# Replacing residues in an antibody against a Sulfurospirillum Mrr domain protein

An aspartate on a loop is the only acidic residue in a site otherwise built from hydrophobic, polar and basic side chains. It belongs to the target, a type IV restriction endonuclease Mrr domain-containing protein from an unclassified Sulfurospirillum.

Target sequence, possibly a single domain: MADLKYIVEFMSSKGKIFKSSQKIDLNLLQSRKKLDVFICVDLKGFYNIIFHTNQKSRITLASIDSIFELENKIIAHQKHNNKFKYLLISQAALCSKAKDILKQRGWRVYNDLV

Starting antibody Fv: VH: QVQLVQSGAEVKKPGSSVKVSCKASGGSLSNYIVSWVRQAPGQGLEWMGWIIPLLNLTNYAQKFQGRVIITADESSNTAYMELNSLKSEDTAVYYCAKTEDSAFDVSDKSRNYALAIWGQGTMVTVSS VL: DIVLTQTPLSLPVSLGDQASISCRSSQSVLHSDGNTYFHWYLQKPGQSPKLLIYKASNRFSGVPDRFSGSGSGTDFTLKISRVEAEDLGVYFCSQATQGMRITFGAGTKLELK

In silico complex, binder last:
Amino acid sequence: MADLKYIVEFMSSKGKIFKSSQKIDLNLLQSRKKLDVFICVDLKGFYNIIFHTNQKSRITLASIDSIFELENKIIAHQKHNNKFKYLLISQAALCSKAKDILKQRGWRVYNDLV
Amino acid sequence: QVQLVQSGAEVKKPGSSVKVSCKASGGSLSNYIVSWVRQAPGQGLEWMGWIIPLLNLTNYAQKFQGRVIITADESSNTAYMELNSLKSEDTAVYYCAKTEDSAFDVSDKSRNYALAIWGQGTMVTVSS
Amino acid sequence: DIVLTQTPLSLPVSLGDQASISCRSSQSVLHSDGNTYFHWYLQKPGQSPKLLIYKASNRFSGVPDRFSGSGSGTDFTLKISRVEAEDLGVYFCSQATQGMRITFGAGTKLELK
């Protein structure tokens, strides 16, 4: 499982520094998904919504549909602002359709193989 | 210590709307869960909904879905509850209340969701 | 929604008595994260509610140790070992288990005989 320290250190290793970082409580989103979700504000003031999955099996369309469901709950009241950036950190490979959909939406995907 | 101070009492006609404010002092509301709870005269407590101001994330009780709008203004450190299409049965004291701990960064073991800090209440009277 | 049933609705006492208030939920309030999101509040006459016990058995800051909470799952009890005048008022049980969607019991009025 990814805690906040792990996510901050991993993203720092990729050259991303945050001025604030918080882990989102999924119960407040009424979710039992085995995902970790973080909201991290970078130095330019953009909100980075970071999803981390510890799923070992290949990331499928169903996997990313679950992620999009949570994304929608987080940004339900967003007011026409492009301040949000979306990142997925995954140990497992993504199927080609899942990868293409994330790329078309402007998501960044990172691999955190041990 | 955080204190919640609410706007003053209001008298409204049926069919109108009311917007109650809840201003925090001694700490920011942004990372906390702010609930609205009402109490009709001589009756029990009824949860209306909550907001996490930082995310503008809301959750409404089913009974009030479509009539209640909960908002927050981070610059003034104030939460608001607006109730539309008022009826005489909406006559009540309206409370804001917040959690003591952040909605975030709380370990699973210490998370409690309890409403630790309450405003003084705002009487809203709906009469023809 | 999780329904909370408090008993009794009225509890007449003499000062110095032990008092016991029960609350039963329509379904478990133990969350899969291991927390029991069940709380007790006291509303004294003319005042806002105040948190008394959180997560079934933990006294909130400043709450006297004559108050104790117990129970798990669906059945919960609040006990006052020796009732004092300042304890009079209405006691509400509450749960916030699923998404912090709060429900309250109907309340128990602790009052002098």
């Amino acid at each position: 499982m990814a805690d906040l320290k792990y996510i901050v250190e991993f993203m720092s290793s990729k050259g991303k520094i945050f001025k604030s970082s918080q882990k989102i409580d999924l119960n407040l989103l009424q979710s039992r998904k085995k995902l970790d979700v973080f909201i991290c504000v970078d130095l330019k003031g953009f909100y980075n919504i970071i999803f981390h999955t510890n799923q070992k099996s290949r990331i499928t369309l169903a996997s990313i549909d679950s992620i999009f469901e949570l994304e929608n709950k987080i940004i339900a009241h967003q007011k026409h602002n492009n301040k949000f950036k979306y990142l997925l950190i995954s140990q497992a490979a993504l199927c080609s359709k899942a990868k293409d959909i994330l790329k078309q939406r402007g998501w960044r995907v990172y691999n955190d193989l041990v | 210590q955080v204190q919640l101070v609410q706007s003053g009492a209001e008298v409204k006609k049926p069919g109108s709307s009311v917007k109650v404010s809840c201003k925090a002092s001694g700490g920011s509301l942004s990372n906390y869960i702010v609930s609205w709870v009402r109490q009709a005269p001589g009756q029990g407590l009824e949860w209306m909904g909550w907001i996490i101001p930082l995310l503008n994330l809301t959750n409404y009780a089913q009974k009030f879905q479509g009539r209640v709008i909960i908002t927050a203004d981070e610059s003034s450190n104030t939460a608001y509850m607006e109730l539309n299409s008022l009826k005489s049965e909406d006559t009540a004291v309206y409370y804001c209340a917040k959690t003591e701990d952040s909605a975030f960064d709380v370990s699973d073991k210490s998370r409690n969701y309890a409403l630790a800090i309450w405003g003084q209440g705002t009487m809203v009277t709906v009469s023809s | 929604d999780i329904v909370l049933t408090q008993t009794p609705l009225s509890l007449p006492v003499s000062l110095g008595d032990q008092a016991s208030i029960s609350c039963r939920s329509s379904q478990s309030v133990l969350h899969s994260d291991g927390n029991t999101y069940f709380h007790w509040y006291l509303q004294k006459p003319g005042q806002s509610p105040k948190l008394l016990i959180y997560k079934a058995s933990n006294r909130f800051s400043g709450v006297p140790d004559r108050f104790s909470g117990s129970g798990s799952g669906t059945d919960f009890t609040l006990k006052i070992s020796r009732v004092e005048a300042e304890d009079l008022g209405v006691y509400f049980c509450s749960q916030a288990t699923q998404g912090m969607r709060i429900t309250f019991g109907a309340g128990t009025k602790l009052e002098l005989k």

All structures here are computer models, and all binding effects are predicted from them rather than measured. H: and L: mark the antibody's heavy and light chains, and target residues have no prefix. Numbering is sequential along each chain. Each step modifies the baseline, the best design so far.

## Step 1: H:N31Y and H:L54D

Q: What do a tyrosine in CDR-H1 and an aspartate in CDR-H2 do together?

A: The pair ranks lower and is dropped. H:Tyr31 rests against Gln22, which the asparagine only grazes. H:Asp54 keeps the leucine's faint contact with Tyr47 but not with Gln22. A charge may be unwelcome beside that aromatic ring, though neither replacement is tested alone.

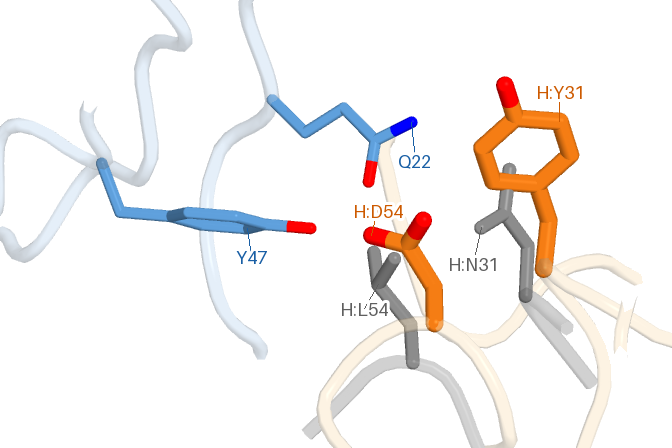
H:L54D and H:N31Y near Gln22 and Tyr47, with old side chains gray, new ones orange and target residues blue. In every panel, a dashed line is a polar contact in that particular model; the text counts only contacts that most of the models share.

## Step 2: H:F104I and H:Y113D

Q: How does exchanging two CDR-H3 aromatics for smaller residues affect the design?

A: Predicted affinity is far lower, so the baseline stays. In the baseline, H:Phe104 lies against Gln22 and Ile24, while H:Tyr113 contacts Leu28 and hydrogen-bonds to Asp25 and Asn27. The variant cannot be placed reliably. Lost ring packing and repulsion from Asp25 are plausible causes.

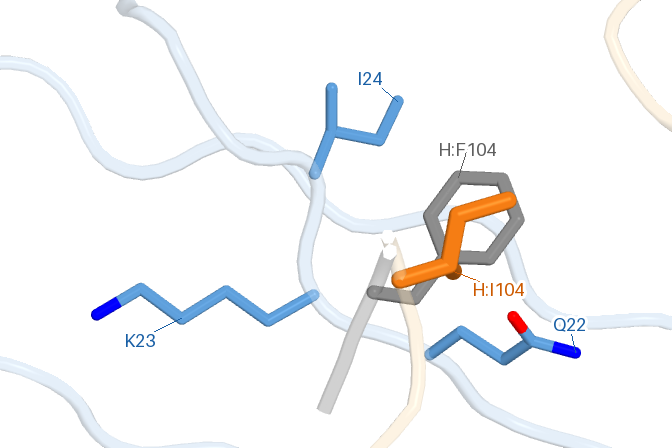
H:F104I near Gln22, Lys23 and Ile24, with the variant overlaid on the baseline pose.

## Step 3: H:R111Y and L:G99L

Q: What follows from a tyrosine in CDR-H3 and a leucine in CDR-L3?

A: The combination is predicted to be very damaging and is discarded. Originally, H:Arg111 forms a salt bridge with Asp25, and the L:Gly99 backbone hydrogen-bonds to Asn27. No dependable pose emerges for the variant, perhaps because of the missing charge, the added bulk or both.

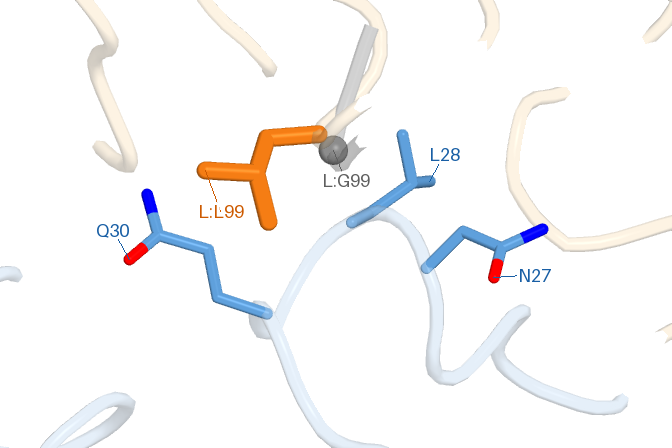
L:G99L near Asn27, Leu28 and Gln30.

## Step 4: H:T58G

Q: What happens when this CDR-H2 position loses its side chain?

A: The design ranks far higher and becomes the baseline. Threonine only brushes His77, whereas glycine forms a backbone-to-backbone hydrogen bond with it. H:Asn56 gains a similar bond with Lys79 and meets His80, and H:Leu57 reaches His77. Glycine's flexibility probably lets the loop settle closer, outweighing the loss of hydrogen bonds to Asn27 from L:His31, L:Thr97 and L:Gly99.

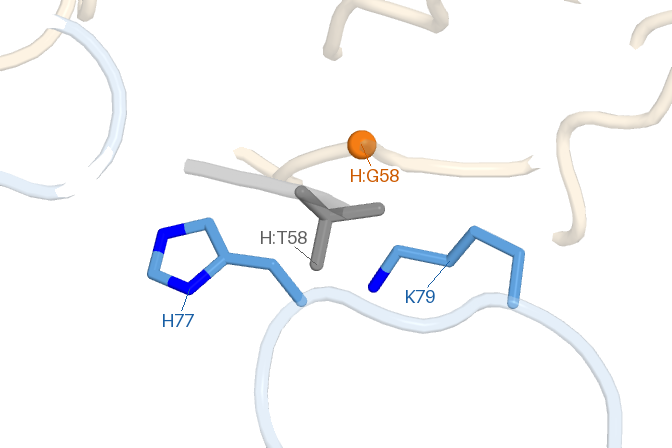
H:T58G beside His77 and Lys79.

## Step 5: L:Q98P

Q: How does proline fare at this CDR-L3 position?

A: It is expected to reduce affinity sharply and is not kept. L:Gln98 has only marginal contact with Gln30, and the variant's placement is uncertain, so contacts explain little. Proline may distort the loop.

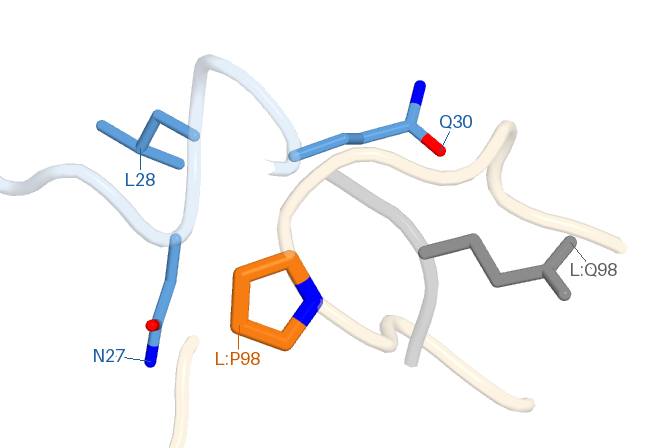
L:Q98P near Asn27, Leu28 and Gln30, with the variant superimposed on the baseline pose.

## Step 6: L:G99P

Q: And proline one position further along?

A: This ranks far lower, and glycine stays. Proline presses against Gln30, and H:Tyr113 gains a hydrogen bond to Asn27, but CDR-H2 loses its backbone bonds with His77 and Lys79. A stiffer CDR-L3 may change how the whole antibody sits.

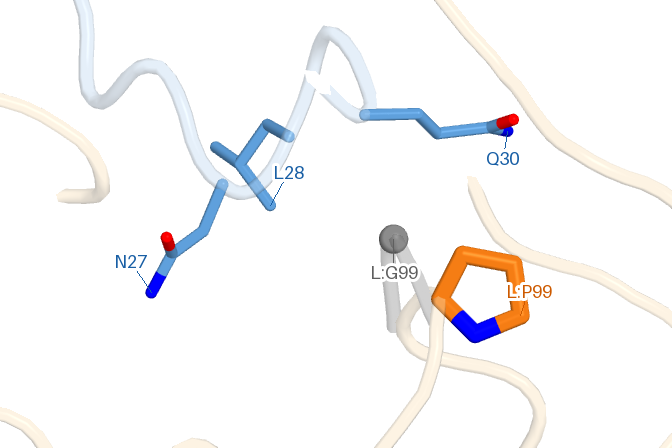
L:G99P beside Asn27, Leu28 and Gln30.

## Step 7: H:G58Y

Q: What does a large aromatic do in place of the CDR-H2 glycine?

A: Predicted affinity is much lower, leaving the baseline unchanged. Tyrosine both touches and hydrogen-bonds to His77, but the backbone pairing with His77 and Lys79 disappears, as does packing by H:Asn56 and H:Asn59. Since threonine also trails glycine, a side chain here seems to hinder the loop's fit.

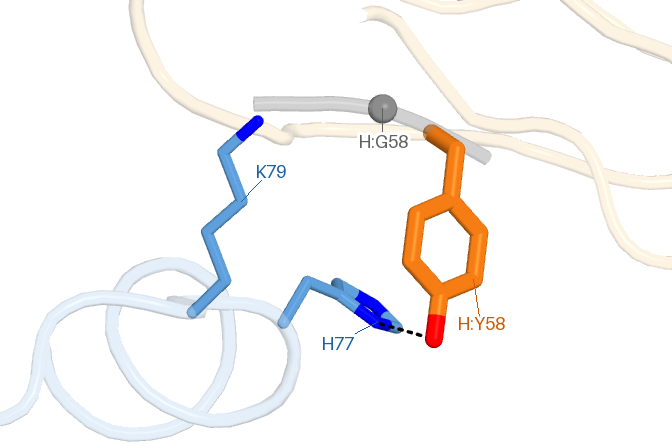
H:G58Y beside His77 and Lys79.

## Step 8: H:D105Y

Q: What is the effect of trading a CDR-H3 acid for tyrosine?

A: The replacement is predicted to be advantageous and is carried forward. Aspartate scarcely reaches Leu4 and Gln22, while tyrosine lies against Lys23 and Asp25 and pairs its backbone with that of Lys23. H:Phe104 gains contact with Ile39, and H:Arg111 with Asn27. These gains, perhaps helped by less negative charge near Asp25, apparently outweigh losing the CDR-H2 backbone bonds with His77 and Lys79.

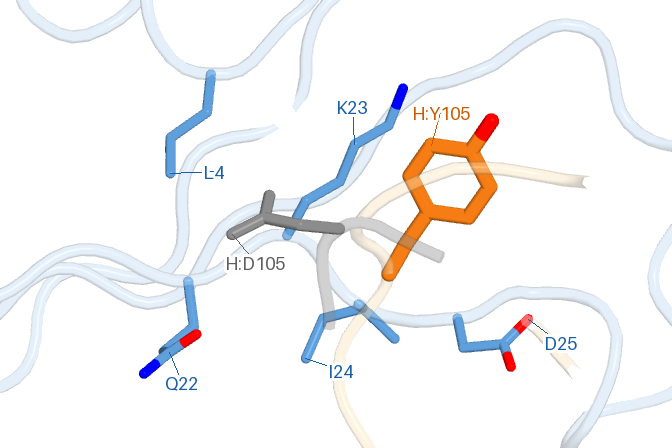
H:D105Y with Leu4, Gln22, Lys23, Ile24 and Asp25.

## Step 9: H:Y113F

Q: What happens when this CDR-H3 ring loses its hydroxyl?

A: The variant ranks far lower and is set aside. Phenylalanine still covers Leu28 but cannot hydrogen-bond to Asp25, and the contacts around Asn27 rearrange. The hydroxyl's bond to the carboxylate therefore looks important.

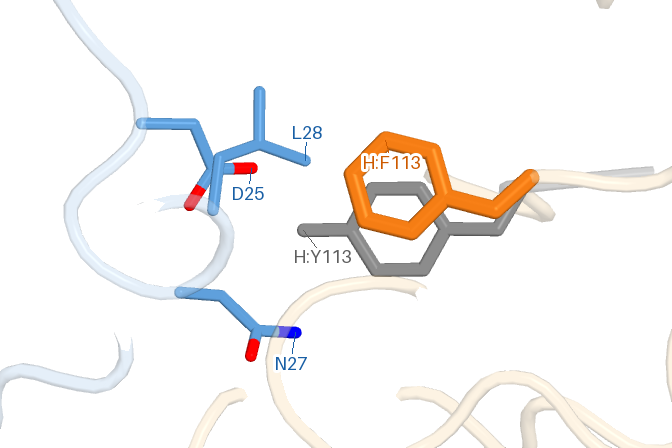
H:Y113F near Asp25, Asn27 and Leu28.

## Step 10: H:Y113L and L:D33N

Q: How does leucine fare there, alongside an amide in CDR-L1?

A: Together they are expected to reduce affinity greatly, and neither is kept. Leucine gives up the Asp25 bond and the Leu28 packing, L:Asn33 lacks the aspartate's hydrogen bond to Asn27, and the antibody shifts. This fits step 9, although either replacement could contribute.

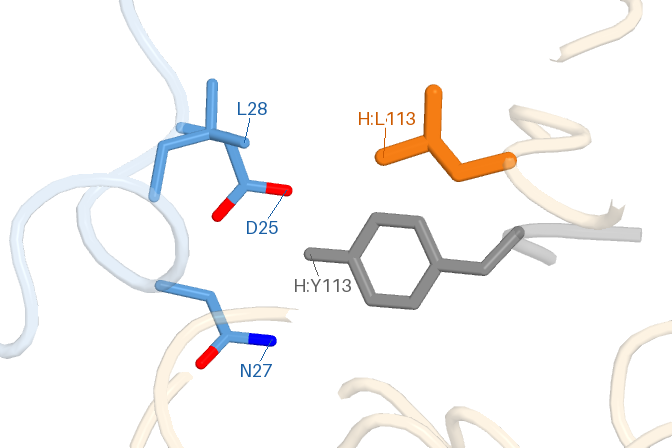
H:Y113L near Asp25, Asn27 and Leu28.

## Step 11: H:L54F and H:L57F

Q: What if two CDR-H2 leucines become phenylalanines?

A: Predicted affinity is higher, and both join the baseline. H:Phe54 adds Ile39 and Val41 to the existing Tyr47 contact. H:Phe57 keeps Leu29 and Ile74 and also reaches His77, Gln78 and Phe84. The backbone bonds with His77 and Lys79 return. Larger rings probably fill this mostly hydrophobic surface better, but their separate contributions are unknown.

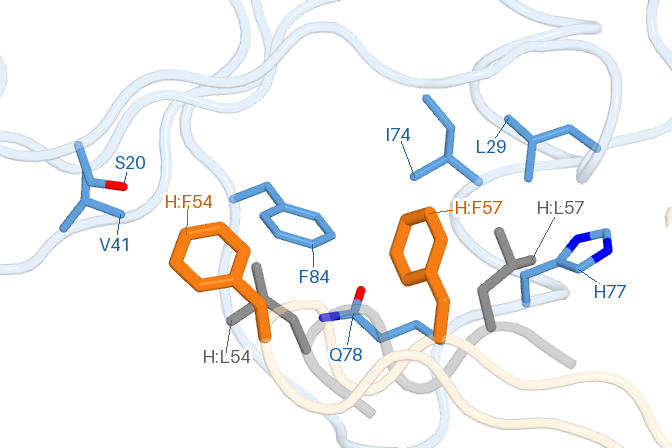
H:L54F and H:L57F among Ser20, Leu29, Val41, Ile74, His77, Gln78 and Phe84.

## Step 12: H:R111F and L:Y37S

Q: What comes of adding a ring in CDR-H3 and removing one in CDR-L1?

A: The pair is predicted to be highly damaging and is dropped. H:Arg111 bridges to Asp25 and leans on Asn27, which L:Tyr37 skims. Neither new residue keeps a consistent target contact. The lost salt bridge is the likelier cause, though it is not isolated here.

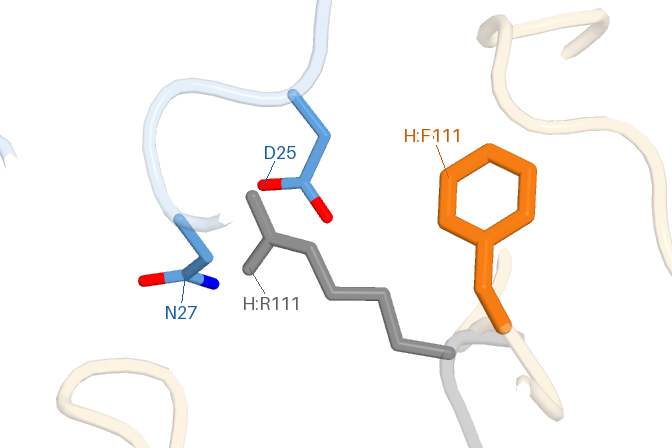
H:R111F near Asp25 and Asn27.

## Step 13: H:F57Y

Q: What does adding a hydroxyl to this CDR-H2 ring do?

A: The design ranks far lower, so phenylalanine remains. Tyrosine keeps Leu29 and His77 and picks up Lys73, but leaves Ile74, Gln78 and Phe84. Neighbors gain hydrogen bonds, yet H:Asn56 loses its backbone bond with Lys79. The hydroxyl may be costly to bury, displacing the ring.

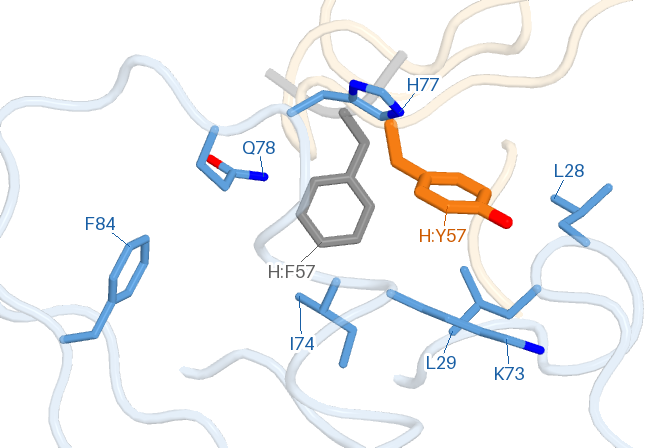
H:F57Y among Leu29, Lys73, Ile74, His77, Gln78 and Phe84.

## Step 14: H:R111Y

Q: How does this CDR-H3 replacement fare on its own?

A: Predicted affinity is far lower, and arginine is retained. Tyrosine loses the Asp25 salt bridge and the Asn27 packing without finding a stable partner on the target. With steps 3 and 12, this suggests that a ring cannot stand in for arginine's charge and reach.

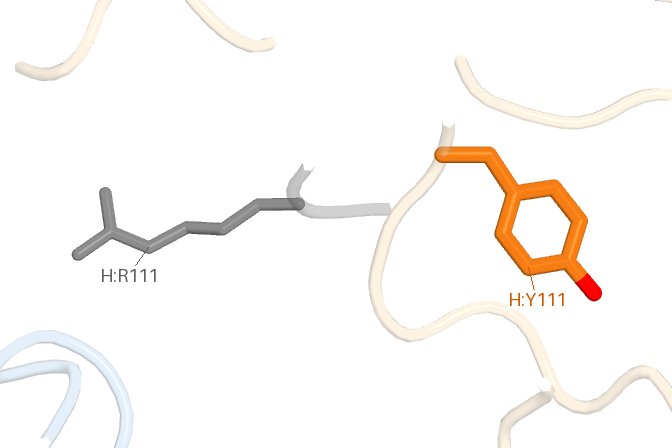
H:R111Y with the baseline antibody overlaid on the new pose, and no target residue near enough to draw.

## The resulting design

The best design comes from step 11. It carries H:L54F, H:L57F, H:T58G and H:D105Y, ranks far higher than the start, and has a confidently predicted interface.

Final sequence: VH: QVQLVQSGAEVKKPGSSVKVSCKASGGSLSNYIVSWVRQAPGQGLEWMGWIIPFLNFGNYAQKFQGRVIITADESSNTAYMELNSLKSEDTAVYYCAKTEDSAFYVSDKSRNYALAIWGQGTMVTVSS VL: DIVLTQTPLSLPVSLGDQASISCRSSQSVLHSDGNTYFHWYLQKPGQSPKLLIYKASNRFSGVPDRFSGSGSGTDFTLKISRVEAEDLGVYFCSQATQGMRITFGAGTKLELK

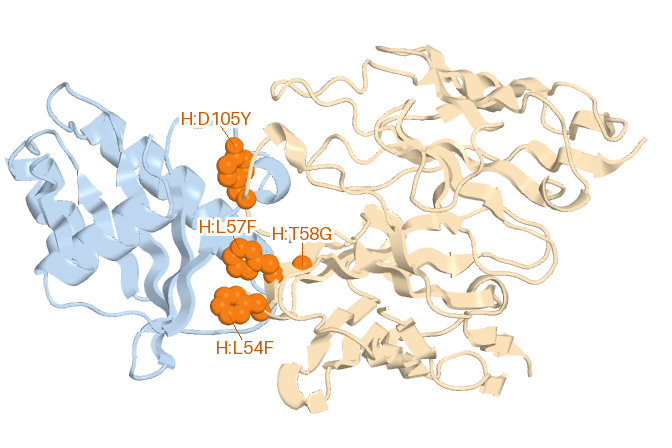
The whole complex, with the target pale blue, the antibody pale orange and side chains that differ from the start as orange spheres.

## What this target wants

Around Asp25, the predictions favor a positive charge from H:Arg111 and a hydroxyl from H:Tyr113, with H:Phe104 and H:Tyr105 lying along the stretch from Gln22 to Asp25. Nearby, H:Ile33, H:Trp50 and the H:Tyr113 ring cover Leu28, while L:Asp33 hydrogen-bonds to Asn27.

In CDR-H2, they favor the nonpolar rings of H:Phe54 and H:Phe57 as a pair, together with H:Gly58, whose lack of a side chain appears to help the loop's backbone bond with His77 and Lys79.

They disfavor removing either partner of Asp25 at H:111 or H:113, adding a hydroxyl at H:57, adding bulk at H:58, and placing proline at L:98 or L:99. A new local contact is worth pursuing only after checking what it costs elsewhere in the modelled interface.